The target is an AraC family transcriptional regulator from Novosphingobium.

Target sequence, possibly a single domain: MFRDAPRASRPARHHRTAGERLWHALSALAGARAILVSQRETPWASVTFSGARHSFTLRFDEAEAIEDGEHLIAVLPDHPFHIPGHLVADASVARADHTLLPAPRLELDIDILLLEAS

Starting nanobody (VHH) binder, numbered sequentially: EVQLVESGGGVVQPGGSLRLSCAASGFTFSSYIMSWVRQAPGKGPEWVSSIGKSGTNTLYADSVKGRFTISRDNSKNTLYLQMNSLRPEDTALYYCARDIFSGGELYPDYSSQGTLVTVSS

Co-folded model of the target and the binder:
Amino acid sequence: MFRDAPRASRPARHHRTAGERLWHALSALAGARAILVSQRETPWASVTFSGARHSFTLRFDEAEAIEDGEHLIAVLPDHPFHIPGHLVADASVARADHTLLPAPRLELDIDILLLEAS
Amino acid sequence: EVQLVESGGGVVQPGGSLRLSCAASGFTFSSYIMSWVRQAPGKGPEWVSSIGKSGTNTLYADSVKGRFTISRDNSKNTLYLQMNSLRPEDTALYYCARDIFSGGELYPDYSSQGTLVTVSS
């Protein structure tokens, strides 16, 4: 058996990451019918700030879920995310794909820029 | 027309406190990240603090962390900076700024004229 696990770091063990907190907040906004297709994080930095762009792909199957996705498009840019130690600089829908056949589906790419002080 | 008008500056002894206000008009205040910036005599601008649109998320420069508190009241279109435990090196012109995210960058597009804070015996 080969292991390379460090000892318990209290913050890492007892707290979600910023990306996990962001997904938790986003999923609550998107509703229970939203399906998370993918989530990825790309480092970002400026002179004053560092952080990451968090990219989510969500899918909404059938009419009721599609209404949830349409609501998310409308409210996302102004939603008051609360992510301790971070600041949401931008939250936007980068892509919205509506497909009607073989069944109604909405797919959204969502980008959220999450900052912390450098 | 965008307007940012600050107030609350003055002279205070080391260890004292001041509260700055920045009244905003001409735009939807709650849709923007806001910041405080200071400029000490003979120095360039120094970012102090930023606050998210709803007021729940804040960031601070290391030099002020634990002493300064940024806040906002979106119903009054007003930004605040509570400055405690003031030191002589906090002496500067303080101004507020509206930040925009455009072209992959976050930067101020409007700033107030500034209010002077002097910390001296």

All structures and binding effects described here are computed, and none has been measured.

## Candidate 1: F101Y

Binder Phe101 rests against target Asp90 and Leu113. With F101Y, the modelled interaction gets stronger, and this candidate becomes the baseline. Tyr101 keeps both contacts and adds a hydrogen bond to target Arg53, so the hydroxyl probably supplies a polar link at no cost to ring packing. Elsewhere, binder Ser50 meets target Phe49, while binder Lys53 loses its hydrogen bond to the target Pro77 backbone.

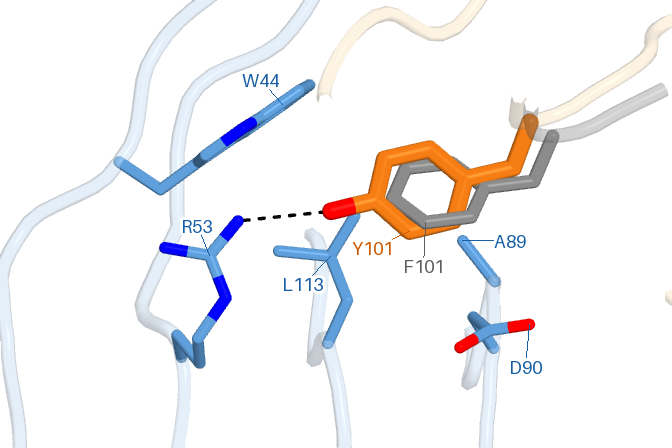
F101Y, with the old side chain in gray, the new one in orange, and target residues including Arg53, Asp90 and Leu113 in blue. Only one of the repeated predictions is pictured each time, with dashes for its possible hydrogen bonds; the discussion ignores those that don't recur across predictions.

## Candidate 2: Y101Q and L106I

These mutations replace the new tyrosine and binder Leu106, which touches target Trp44 and Phe49. The pair is computed to be unfavorable and is dropped. The binder shifts: Gln101 lies against target Trp44, while Ile106 meets target Leu113 and Leu115 and hydrogen-bonds through its backbone to target Ser46. Lost ring packing may contribute, but neither mutation is isolated.

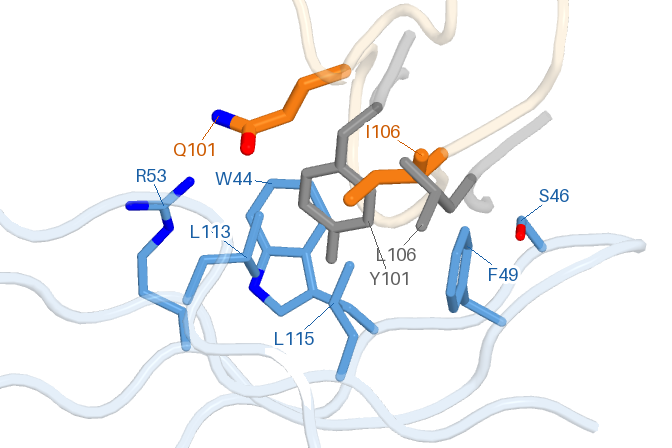
Y101Q and L106I near target Trp44, Ser46 and Leu113, with the old binder overlaid on the new pose.

## Candidate 3: T56V

Binder Thr56 only grazes target Phe81 and His82. T56V leaves the modelled interaction essentially unchanged, so the baseline stays. Val56 packs against target His82, and binder Lys53 regains its bond to target Pro77. The threonine hydroxyl apparently matters little in this setting.

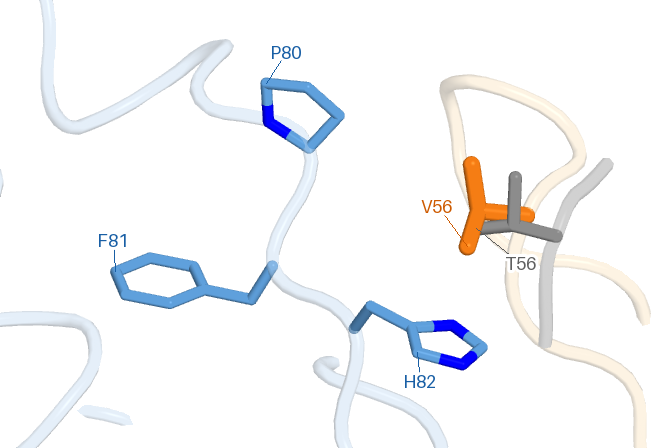
T56V beside target Pro80, Phe81 and His82.

## Candidate 4: G52S and N57D

Binder Gly52 scarcely reaches target Leu87. Binder Asn57 contacts target His86 and Leu87 and hydrogen-bonds to the backbone of Ile83 and His86. Together, the mutations are computed to be favorable, and both enter the baseline. Ser52 now packs against target Leu87, while Asp57 keeps the Ile83 bond and turns to target His82, touching it and forming a hydrogen bond. Filling a small gap and pairing a carboxylate with histidine could each help.

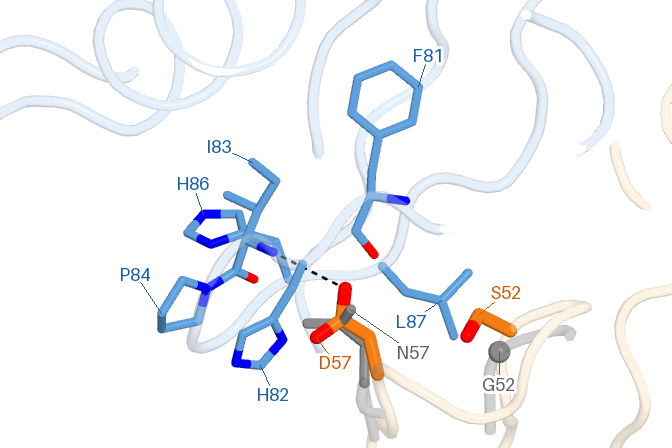
G52S and N57D with target His82, Ile83, His86 and Leu87.

## Candidate 5: I33F and Y101H

Binder Ile33 sits on target Leu87 and Ala89, and binder Tyr101 engages target Arg53, Asp90 and Leu113. The modelled interaction gets much weaker, and neither mutation is kept. No reliable pose emerges, so crowding by phenylalanine and poorer packing by histidine remain conjectures.

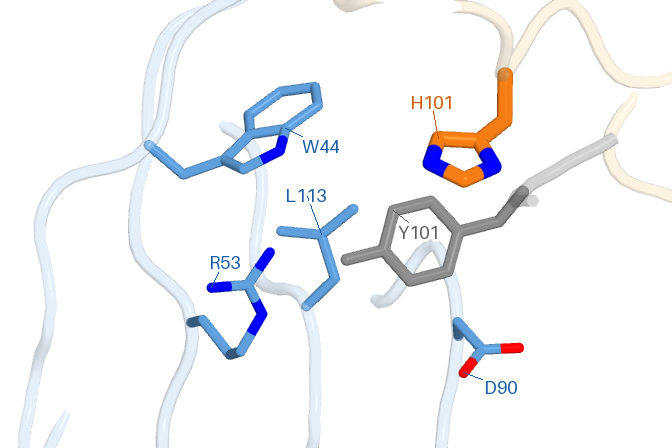
Y101H overlaid on the baseline pose near target Arg53, Asp90 and Leu113.

## Candidate 6: Y101V

A short, branched side chain replaces the binder ring that spans target Arg53, Asp90 and Leu113. This is computed to be unfavorable, and tyrosine stays. Val101 touches target Ala89, Asp90 and Leu113 but cannot hydrogen-bond to Arg53, and the backbone of binder Gly104 loses its bond to target Trp44. Nonpolar contact alone seems not to compensate.

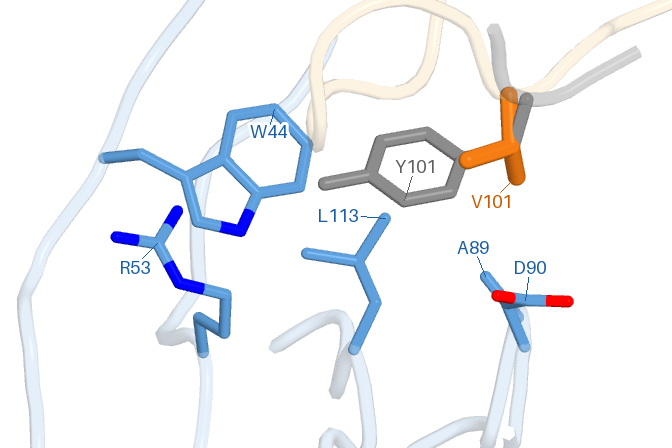
Y101V among target Trp44, Arg53, Ala89, Asp90 and Leu113.

## Candidate 7: S52D and T56V

In the baseline, binder Ser52 touches target Leu87, and binder Thr56 now hydrogen-bonds to the target Phe81 backbone. Mutating both weakens the modelled interaction, and the baseline holds. Asp52 still meets Leu87, while Val56 trades the bond for contact with target His82. A charge beside leucine is a plausible cost, since T56V alone is neutral in candidate 3, although there it has no hydrogen bond to lose.

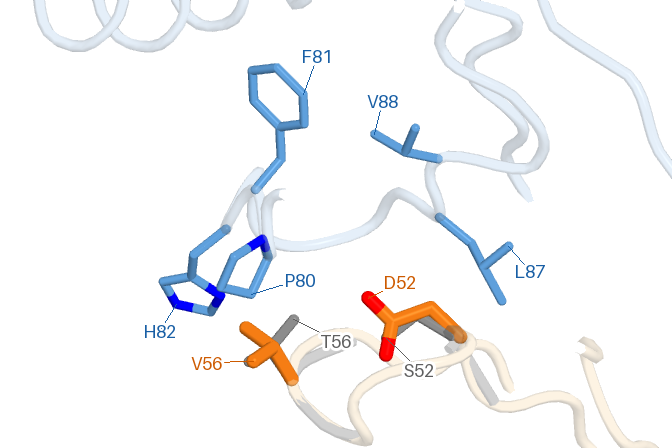
S52D and T56V near target Phe81, His82 and Leu87.

## Candidate 8: K53I and L59Y

Binder Lys53 lightly brushes target Pro77 and Ala89, whereas binder Leu59 nestles among target Phe49, His86, Leu87, Leu115 and Glu116. The combination is computed to be strongly unfavorable and is discarded. The binder cannot be placed with confidence. Tyrosine may be too large for the leucine's site, though K53I could also contribute.

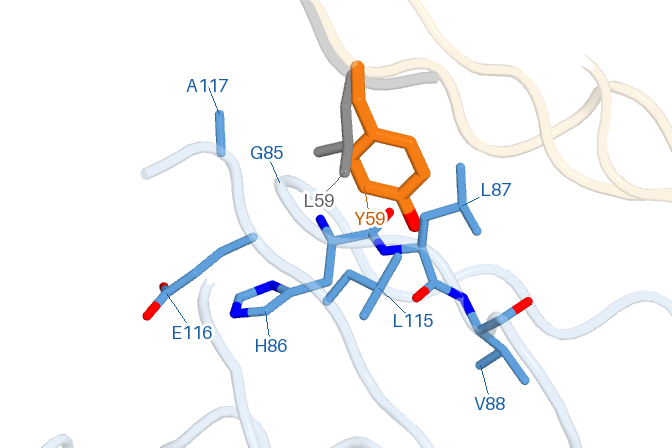
L59Y overlaid on the baseline pose near target His86, Leu87, Leu115 and Glu116.

## Candidate 9: Y101K

Binder Tyr101, bonded to target Arg53 and lying against Asp90 and Leu113, becomes a flexible, positively charged residue. A much weaker modelled interaction results, so the baseline is retained. Lys101 keeps both packing partners and even forms a salt bridge with Asp90, but the Arg53 bond disappears. Binder Ser52 and Leu106 also lose contact with target Leu87 and Trp44, respectively. Removing the ring and placing a positive charge near arginine may outweigh the salt bridge.

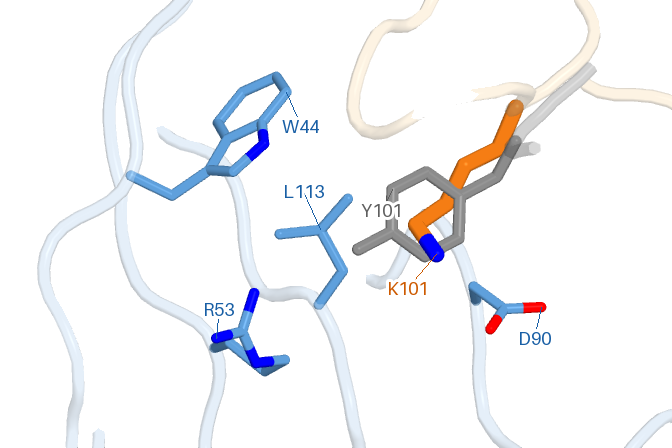
Y101K beside target Arg53, Asp90 and Leu113.

## Candidate 10: D57N and L106I

Binder Asp57 hydrogen-bonds to target His82 and the Ile83 backbone, and binder Leu106 lies on target Trp44 and Phe49. The modelled interaction gets weaker, and both mutations are set aside. Asn57 returns from His82 to target His86 and Leu87, and binder Ser52 loses its Leu87 contact. Ile106 keeps both aromatic partners and adds target Leu115. The lost contacts suggest position 57 as the cause, without isolating it.

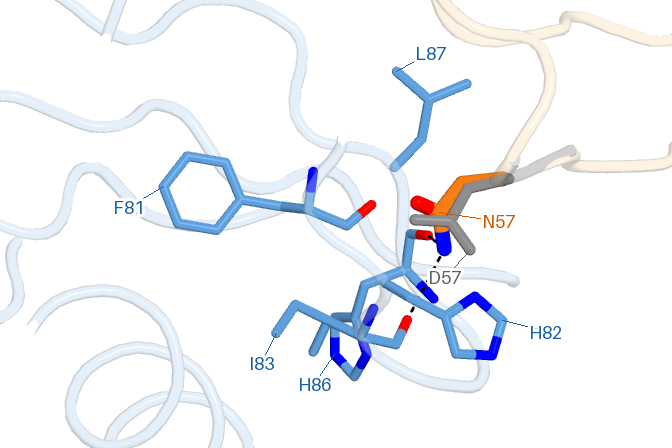
D57N with target His82, Ile83, His86 and Leu87.

## Candidate 11: L59V

This mutation shortens binder Leu59, which contacts target Phe49, His86, Leu87, Leu115 and Glu116. Although chemically conservative, it is computed to be highly unfavorable, and leucine remains. There is no dependable pose to inspect, but the site probably requires leucine's reach and shape as well as its nonpolar character.

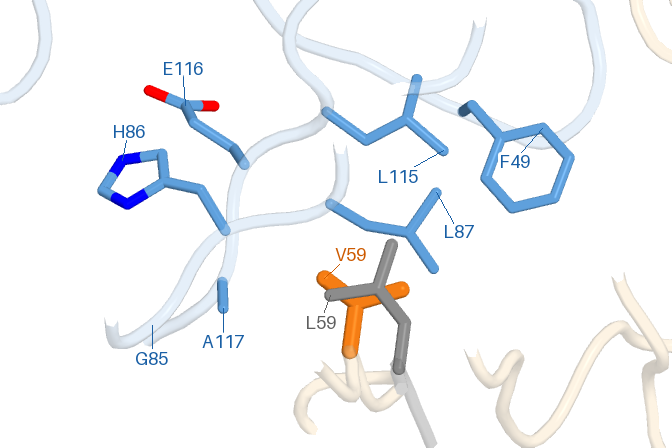
L59V among target Phe49, His86, Leu87, Leu115 and Glu116.

## Candidate 12: I51L and D57Y

Binder Ile51 makes marginal contact with target Leu87, while binder Asp57 bonds to target His82 and Ile83. The modelled interaction becomes far weaker, leaving the baseline in place. The binder's position is uncertain. A bulky ring might disrupt the aspartate's hydrogen bonds, but an effect of I51L cannot be excluded.

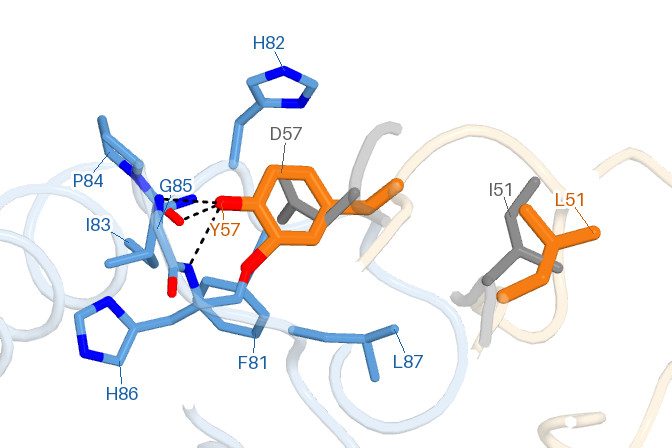
I51L and D57Y near target His82, Ile83 and Leu87.

## Candidate 13: S54A and T56A

Binder Ser54 rests on target Pro80, and binder Thr56 bonds to the target Phe81 backbone. With alanine at both positions, the modelled interaction gets stronger, and the pair joins the baseline. Ala54 keeps the Pro80 contact. Ala56 gives up the Phe81 bond, instead packing against target His82 and hydrogen-bonding to it through the binder backbone. Binder Leu59 also reaches target Ala117. Smaller side chains may let the two loops settle together, though the separate contributions are unknown.

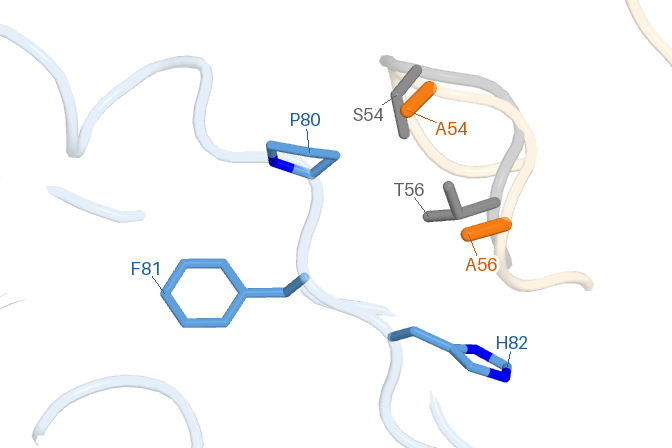
S54A and T56A beside target Pro80, Phe81 and His82.

## Candidate 14: L59R

Binder Leu59 is now surrounded by target Phe49, His86, Leu87, Leu115, Glu116 and Ala117. Arginine here is computed to be very unfavorable and is not adopted. No trustworthy pose is obtained. A long, charged side chain probably fits poorly between the target's nonpolar residues, even with Glu116 nearby.

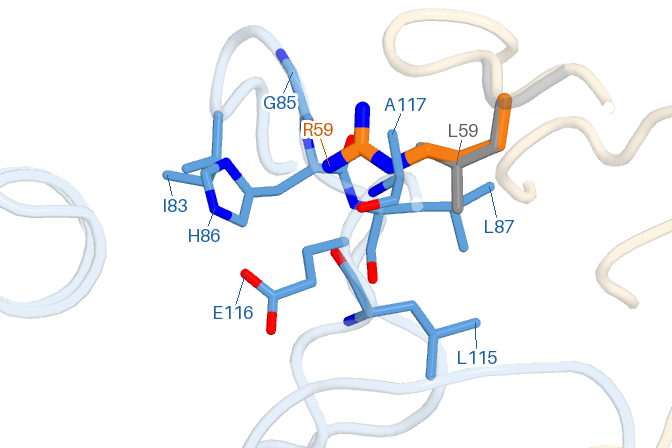
L59R overlaid on the baseline pose near target Leu87, Leu115, Glu116 and Ala117.

## Candidate 15: S52F and L106W

Large aromatic residues replace binder Ser52, which touches target Leu87, and binder Leu106, which now contacts target Trp44, Phe49, Ala89 and Leu115. The modelled interaction weakens sharply, and the baseline stands. The new contacts cannot be assigned reliably, but either ring could overfill its site.

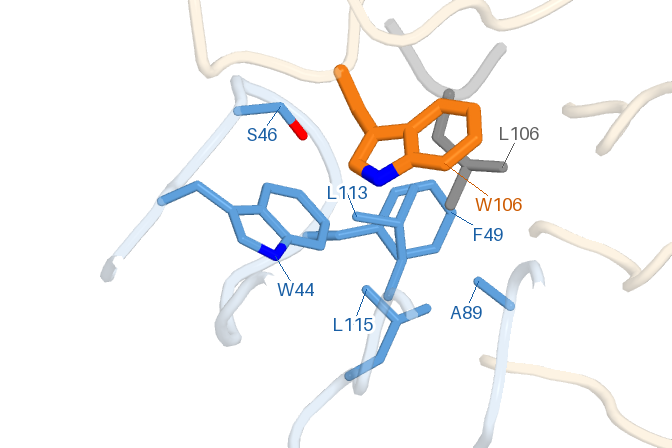
L106W among target Trp44, Phe49, Ala89 and Leu115.

## Candidate 16: S50D and S52T

Binder Ser50 and Ser52 lie against target Phe49 and Leu87, respectively. The double mutation is computed to be strongly unfavorable and is not carried forward. The pose is unresolved. Burying a charge beside Phe49 or adding a branch beside Leu87 might be responsible.

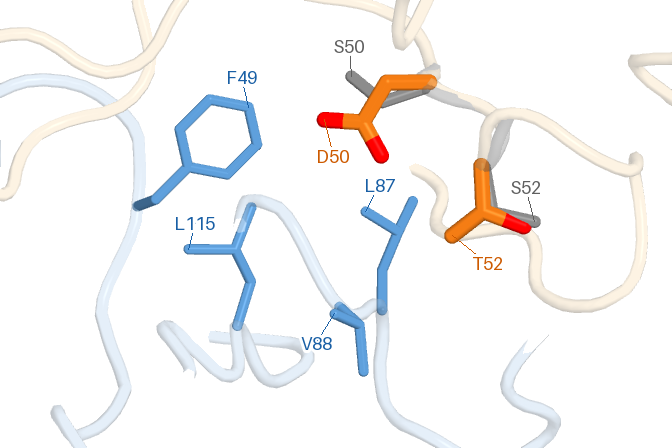
S50D and S52T overlaid on the baseline pose near target Phe49 and Leu87.

## Final design

Candidate 13 is the best overall. It carries G52S, S54A, T56A, N57D and F101Y, its interface is predicted with confidence, and its modelled interaction is much stronger than that of the starting design.

Final sequence: EVQLVESGGGVVQPGGSLRLSCAASGFTFSSYIMSWVRQAPGKGPEWVSSISKAGADTLYADSVKGRFTISRDNSKNTLYLQMNSLRPEDTALYYCARDIYSGGELYPDYSSQGTLVTVSS

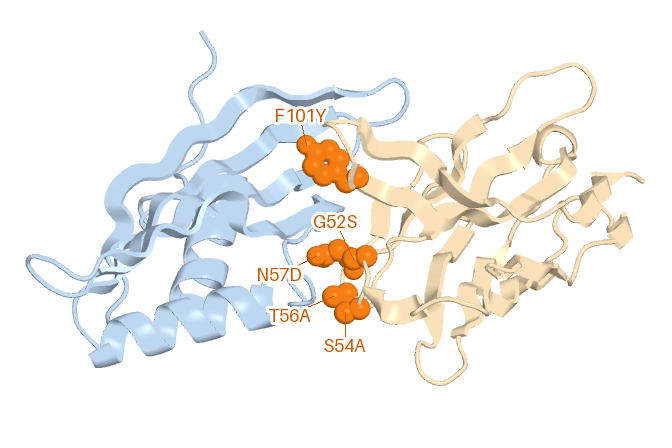
The final complex, with the target in pale blue, the binder in pale orange, and side chains that differ from the start as orange spheres.

## What the predictions favor

The predictions favor closely fitted nonpolar side chains over target Phe49, Leu87, Ala89 and Leu115, supplied by binder Ile33, Trp47, Leu59 and Leu106. The evidence is clearest for Leu59, where valine and arginine each sharply weaken predicted binding. Ile33 and Leu106 are changed only in pairs, and Trp47 is untested.

At binder position 101, tyrosine is preferred to phenylalanine, valine and lysine. Its ring covers target Asp90 and Leu113. Its hydrogen bond to target Arg53 appears in earlier models but not the final one, so that bond may not fully explain the preference.

Along the target loop from Pro77 to Ile83, the favored arrangement combines small residues at binder positions 54 and 56 with a hydrogen-bonding aspartate at 57. In the final model, binder Lys53 also bonds to the target Pro77 backbone and forms a salt bridge with target Asp78.

The predictions argue against shortening or charging binder position 59 and against removing the ring at 101, even for a salt bridge. More tentatively, the paired mutations support keeping serine at binder positions 50 and 52 and avoiding bulky aromatic residues at 33, 52, 57, 59 and 106.